Scientist: How does a binder cover exposed aromatic side chains while also satisfying the charges around them? That is the problem at this site on a polymerase nucleotidyl transferase domain-containing protein from Sulfolobaceae.

The target is: MKLEPYIEFVKEKMYILSNFPQISPVIYEAIRKSLDEYNVKAEIYFFGSIIEGKITVMSDIDVAILVDKVPDKRKEIVRRVFELLENKGLPWWLPLEIHFFTPSMFNAFKKGGANFIRAEDYIKKRRS

The starting minibinder, 63 residues long, is: GKEEEIARLAREVAAIEATMNALKDSKDGKDQDLRRSLKVEGRKKGKMVILLGEQLIAEILSQ

Computed backbone of the complex, before any changes:
Amino acid sequence: MKLEPYIEFVKEKMYILSNFPQISPVIYEAIRKSLDEYNVKAEIYFFGSIIEGKITVMSDIDVAILVDKVPDKRKEIVRRVFELLENKGLPWWLPLEIHFFTPSMFNAFKKGGANFIRAEDYIKKRRS
Amino acid sequence: GKEEEIARLAREVAAIEATMNALKDSKDGKDQDLRRSLKVEGRKKGKMVILLGEQLIAEILSQ
Repeated sequence: MKLEPYIEFVKEKMYILSNFPQISPVIYEAIRKSLDEYNVKAEIYFFGSIIEGKITVMSDIDVAILVDKVPDKRKEIVRRVFELLENKGLPWWLPLEIHFFTPSMFNAFKKGGANFIRAEDYIKKRRS
Repeated sequence: GKEEEIARLAREVAAIEATMNALKDSKDGKDQDLRRSLKVEGRKKGKMVILLGEQLIAEILSQ
């Protein structure tokens, strides 16, 4: 048996990851729209290997949603994000990981070395 | 071995994708619930394909 299925999966994933700057506005807009539909006030940050430039085939697109309190409908919000992204033509398997943080958890991760960038700032910097 | 597992998982992902595509435009809530469950399963299996492939390559390179 050849490794062709593995090679195809890697090619598709690496293509998506290498184009993160171009797809980041679409991801941001889907998250913001879902949060708005559920009346959740939040800040949105990108973090992890996609921001640190340490991209491998094992990498994910990590998004932090900073909220005062984790919403009861967290799972529905995430489900809606993926629906919106698929409707925009992104693959159903998009390697997107959405994390809800309270301020105390967010600050603890920052003290632990996590580097967060506001999604709006990331998108604006890329557009300049 | 890992080669056979990778091939099996890839076939399962392809079958999941085919079913999800067949249900894409269904107005039946049960079909859309199934479609959502298949997405979760398919993402997990796709990650396994990559993980096992990386492990197999690492084993080969360490010989």

Colleague: All the structures and outcomes here are computed rather than measured, so real binding may differ.

Scientist: The binder's Arg36, in helix 2, lies against the target's like-charged Arg79. Would binding be better or worse after R36W?

Colleague: Far worse, by prediction. The variant has no reliable placement on the target, so contacts cannot say why. Removing a repulsion is apparently not enough here.

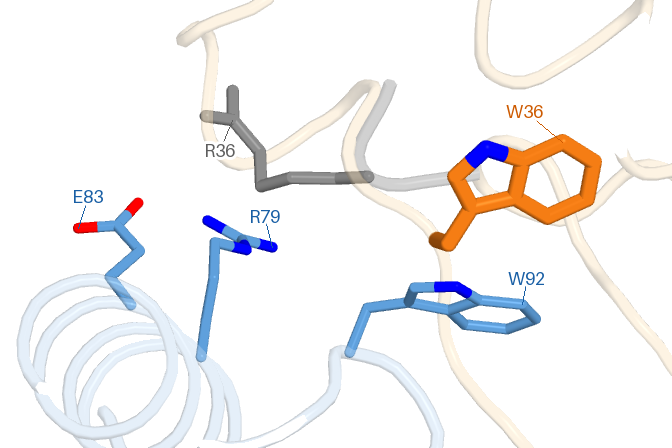
R36W laid onto the earlier pose, with the old side chain gray, the new one orange and target residues Arg79, Glu83 and Trp92 blue. Here and below, any dashes link polar atoms that lie close in one sampled model; a bond that most other predictions lack is treated as absent in the text.

Scientist: Binder Ala10, in helix 1, touches the target's Pro5 and Phe9. Would swapping in A10F be an upgrade?

Colleague: No, a large predicted downgrade. The ring adds target Tyr6, but binder Val13 and Val49 both lose target Phe9. The bulk probably disturbs the neighbouring fit.

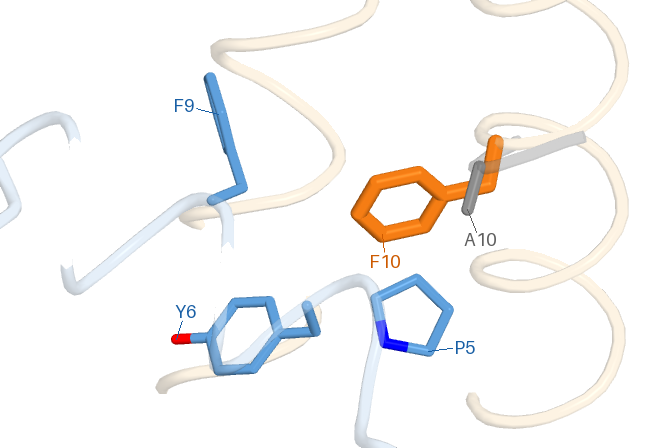
A10F with target Pro5, Tyr6 and Phe9.

Scientist: Binder Gly53, in helix 2, only grazes target Tyr6. Does G53F damage the interface?

Colleague: Yes, predicted binding suffers badly. No convincing complex emerges, perhaps because there is little room for a ring.

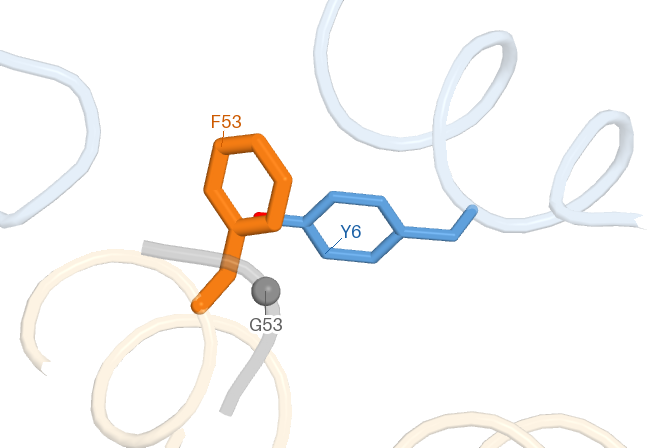
G53F beside target Tyr6.

Scientist: Early in helix 1, binder Glu3 rests on target Met1. Would E3W make the binder better?

Colleague: Probably not; it looks far worse in the prediction. Its position on the target is uncertain, leaving the cause open.

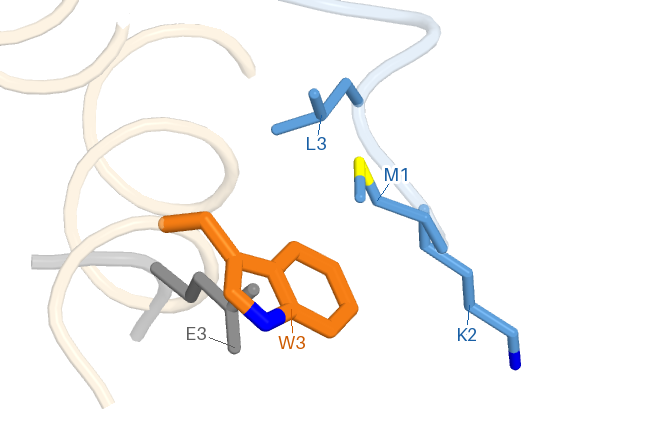
E3W with target Met1, Lys2 and Leu3.

Scientist: Binder Met20, also in helix 1, contacts target Trp92. Is M20Y a stronger or a weaker candidate?

Colleague: Stronger, as modelled, and it becomes the running best. Tyr20 keeps that contact and hydrogen-bonds to target Glu86, which loses its salt bridge with binder Arg35. A ring carrying a hydroxyl seems to suit this boundary between aromatic and acidic surface.

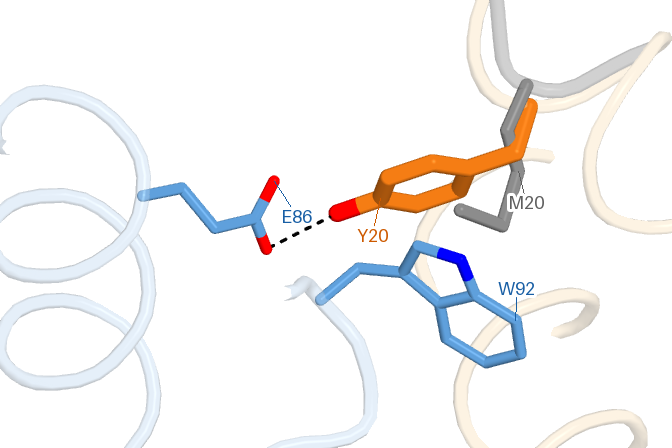
M20Y with target Glu86 and Trp92.

Scientist: With Tyr20 in place, binder Arg36 still sits against target Arg79. Better or worse after R36Y?

Colleague: Better, the prediction says, so it is carried forward. Tyr36 settles on target Val78, binder Asp33 forms a salt bridge with target Arg79, and binder Lys39 reaches the target's Phe82 and Trp92 backbone. Trading repulsion for attraction plausibly outweighs the losses, which include the bridge from binder Lys47 to target Glu97.

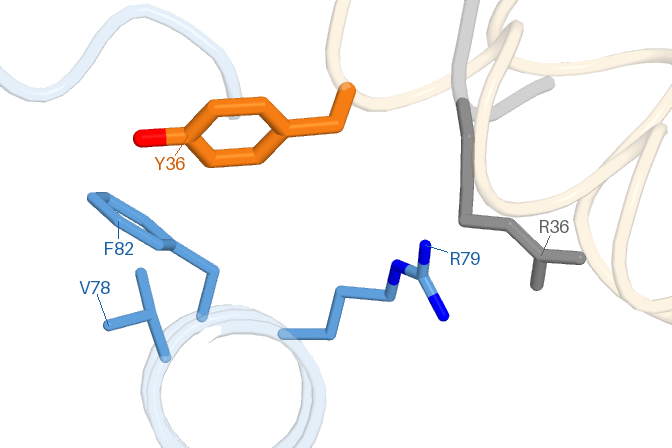
R36Y with target Val78, Arg79 and Phe82.

Scientist: Binder Glu54, in helix 2, leans on target Tyr6 and hydrogen-bonds to it. Would E54L be an upgrade?

Colleague: No, a predicted downgrade. Leucine still touches the ring but cannot make the hydrogen bond, suggesting that packing alone is insufficient.

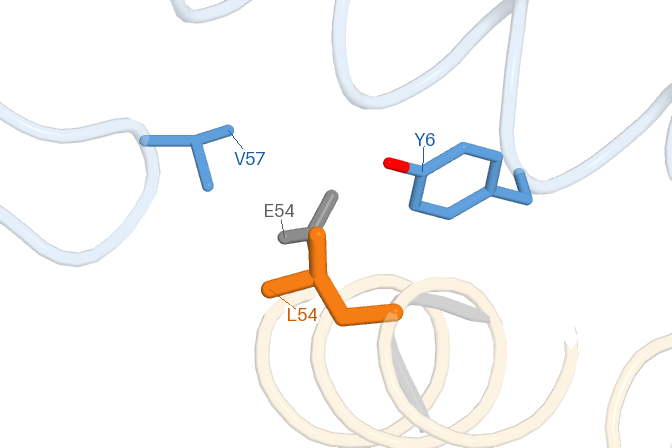
E54L with target Tyr6 and Val57.

Scientist: Binder Val13, in helix 1, nestles against target Phe9 and Trp92. Does V13I harm the interface?

Colleague: Yes, binding is expected to suffer. Isoleucine keeps both partners, but binder Ile50 loses target Phe9. Despite gains elsewhere, the extra carbon may unsettle the packing in this version of the binder.

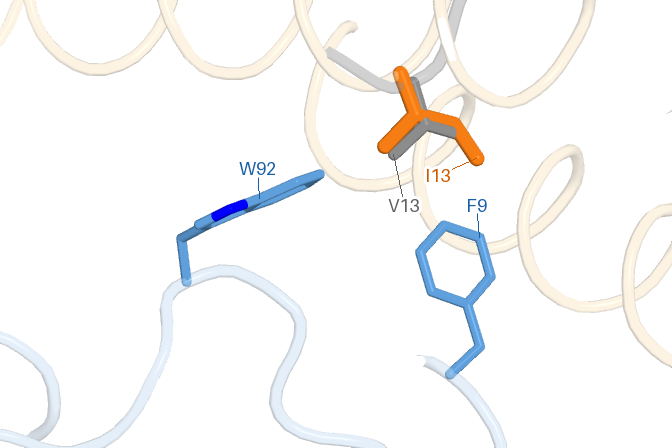
V13I with target Phe9 and Trp92.

Scientist: Back to binder Glu54 and its hydrogen bond with target Tyr6. Would E54D improve things?

Colleague: Probably not; the computed result is far worse, with no dependable binding arrangement. Aspartate keeps the charge but is shorter. Together with leucine, it suggests that both reach and a polar tip matter.

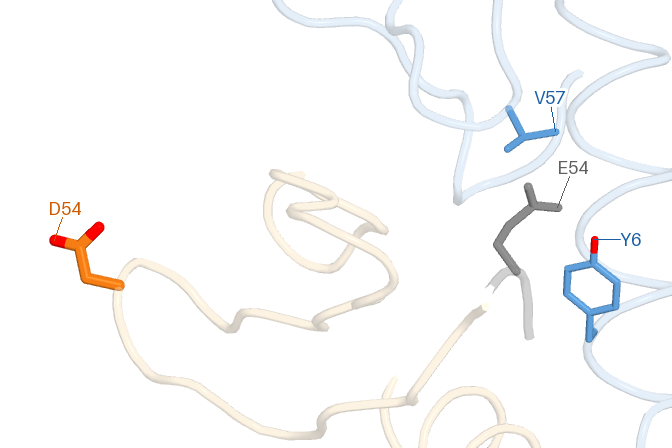
E54D laid onto the earlier pose, with target Tyr6 and Val57.

Scientist: In the running best, binder Glu3 touches target Lys2. Is E3V stronger or weaker?

Colleague: Much weaker, by prediction. Valine touches target Met1 instead, and binder Val13 and Val49 lose target Phe9. Since tryptophan also fares badly, an acid may help position this end, although no salt bridge is modelled.

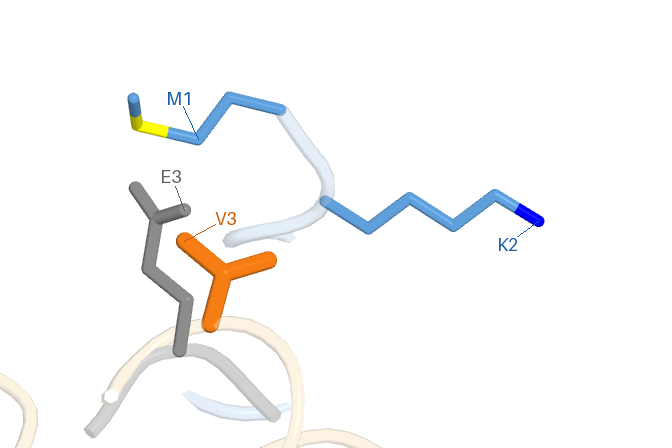
E3V with target Met1 and Lys2.

Scientist: Binder Tyr36 rests on target Val78. Would binding be better or worse after Y36W?

Colleague: Better, as computed, giving a new running best. The larger ring spans target Val78, Arg79 and Phe82, and binder Lys47 regains target Glu97. This variant differs from the first round's only by Tyr20, so tryptophan's value here appears to depend on that mutation.

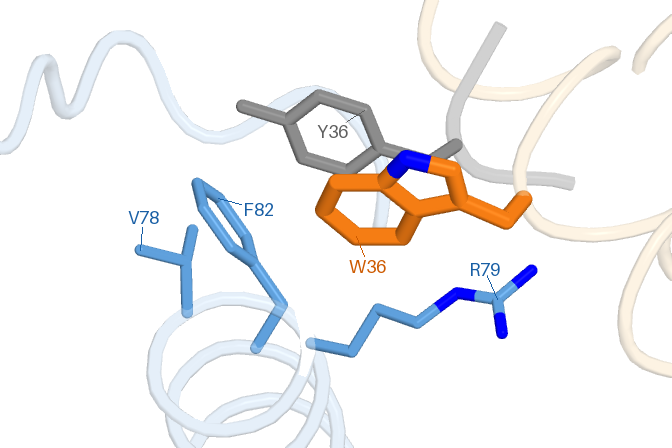
Y36W with target Val78, Arg79 and Phe82.

Scientist: Late in helix 2, binder Leu56 meets target Leu3. Suppose L56V goes in. Is that an upgrade?

Colleague: No, a steep predicted downgrade, and the docking becomes uncertain. Valine is shorter and less comfortable in a helix; either could contribute.

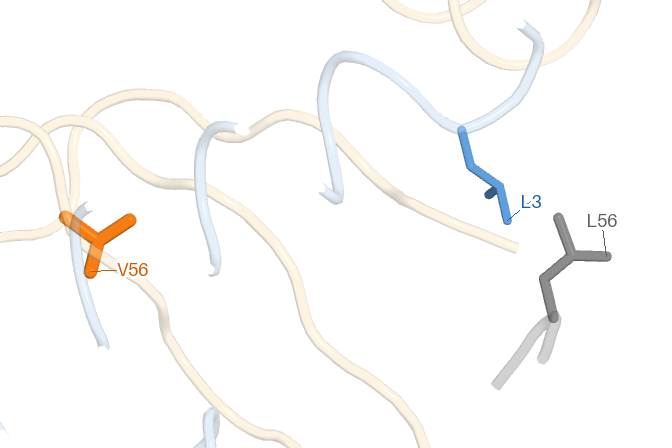
L56V laid onto the earlier pose, with target Leu3.

Scientist: Binder Gly46, midway along helix 2, just brushes target Phe9. Does G46R damage the interface?

Colleague: No, predicted binding benefits, and the mutation is kept. Arg46 lies against target Phe9, Trp92 and Trp93 and forms a salt bridge with target Glu12. It probably fills vacant space over the rings while bringing its charge to an acid.

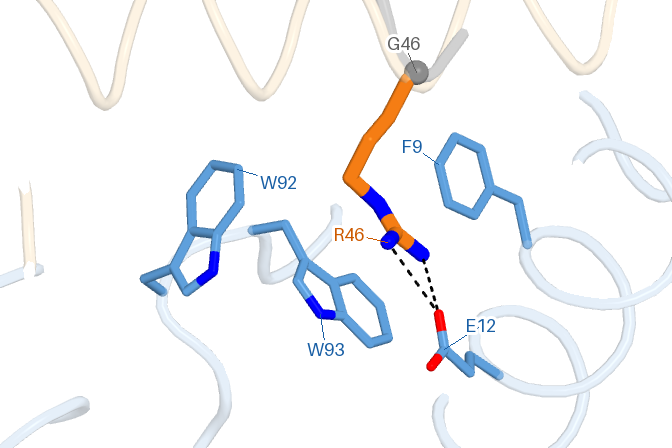
G46R with target Phe9, Glu12, Trp92 and Trp93.

Scientist: Binder Val13 still contacts target Phe9 and Trp92. With binder Arg46 present, would V13I help?

Colleague: Probably not; predicted binding looks about the same, so valine stays. Isoleucine holds both partners, and this time binder Ile50 keeps target Phe9, which may explain why the penalty disappears.

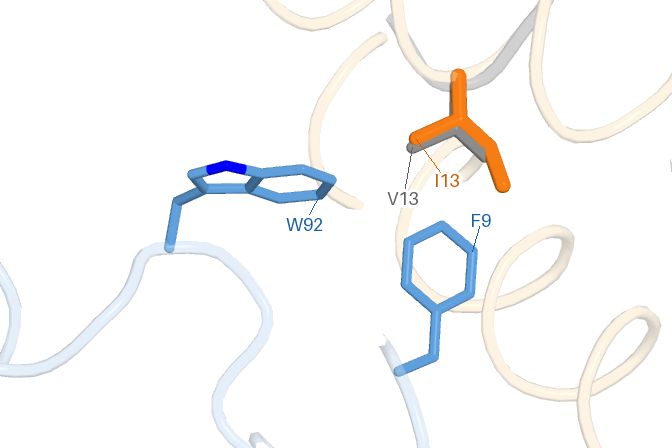
V13I beside target Phe9 and Trp92.

Scientist: Binder Leu56 remains against target Leu3. Is L56M a stronger or a weaker candidate?

Colleague: Neither; it is modelled as roughly equivalent, and leucine stays. Methionine preserves the contact, so a hydrophobic side chain with enough reach may be what counts.

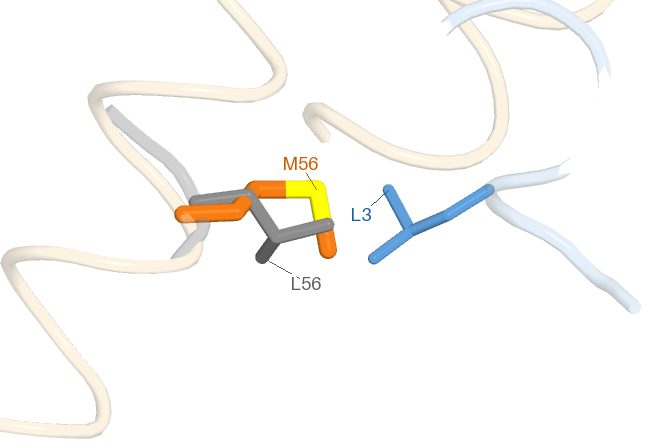
L56M with target Leu3.

Scientist: Binder Gly53 still makes only glancing contact with target Tyr6. Better or worse after G53W?

Colleague: Worse, according to the prediction. Tryptophan reaches target Met1, Leu3 and Tyr6, but binder Ile6 loses target Pro5 and binder Val49 loses target Tyr6. As with phenylalanine, bulk may obstruct a close approach.

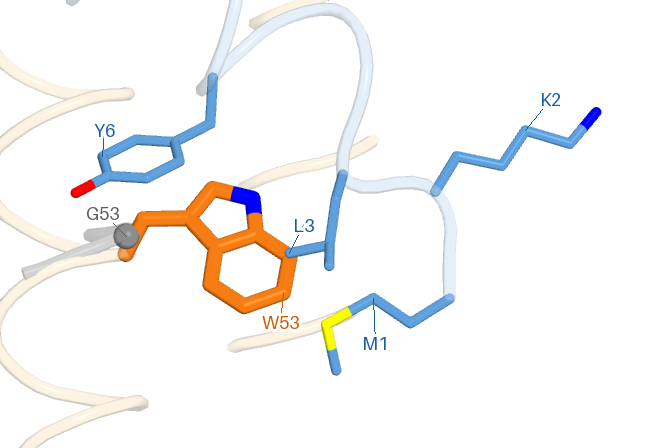
G53W with target Met1, Lys2, Leu3 and Tyr6.

Scientist: Which design comes out best overall?

Colleague: The one carrying M20Y, R36W by way of tyrosine, and G46R. Its interface is confidently modelled, and it is predicted to bind far better than the start.

Its sequence is: GKEEEIARLAREVAAIEATYNALKDSKDGKDQDLRWSLKVEGRKKRKMVILLGEQLIAEILSQ

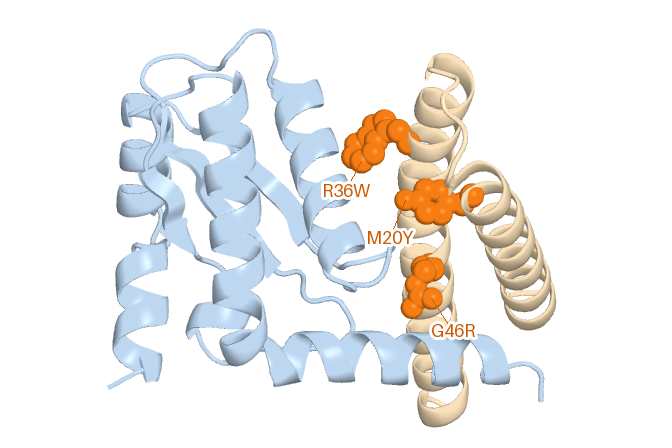
The whole final complex, with the target pale blue, the binder pale orange and side chains that differ from the start as orange spheres.

Scientist: So what does this target want from a binder?

Colleague: The predictions favor covering the target's Phe9 and Trp92 while pairing with nearby acids. On the binder, that means tyrosine at 20 for target Glu86 and arginine at 46 for target Glu12. With Tyr20 present, position 36 favors an aromatic ring, tryptophan over tyrosine. Binder Arg43 and Ile50 also make extensive modelled contacts, though no round tests them.

Elsewhere on the binder, the predictions favor glutamate at 54 for its hydrogen bond, glutamate at 3, valine at 13, where isoleucine offers no gain, and leucine or methionine at 56. They argue against large rings at 10 and 53, hydrophobic replacements at 3 and 54, and shorter side chains at 54 and 56.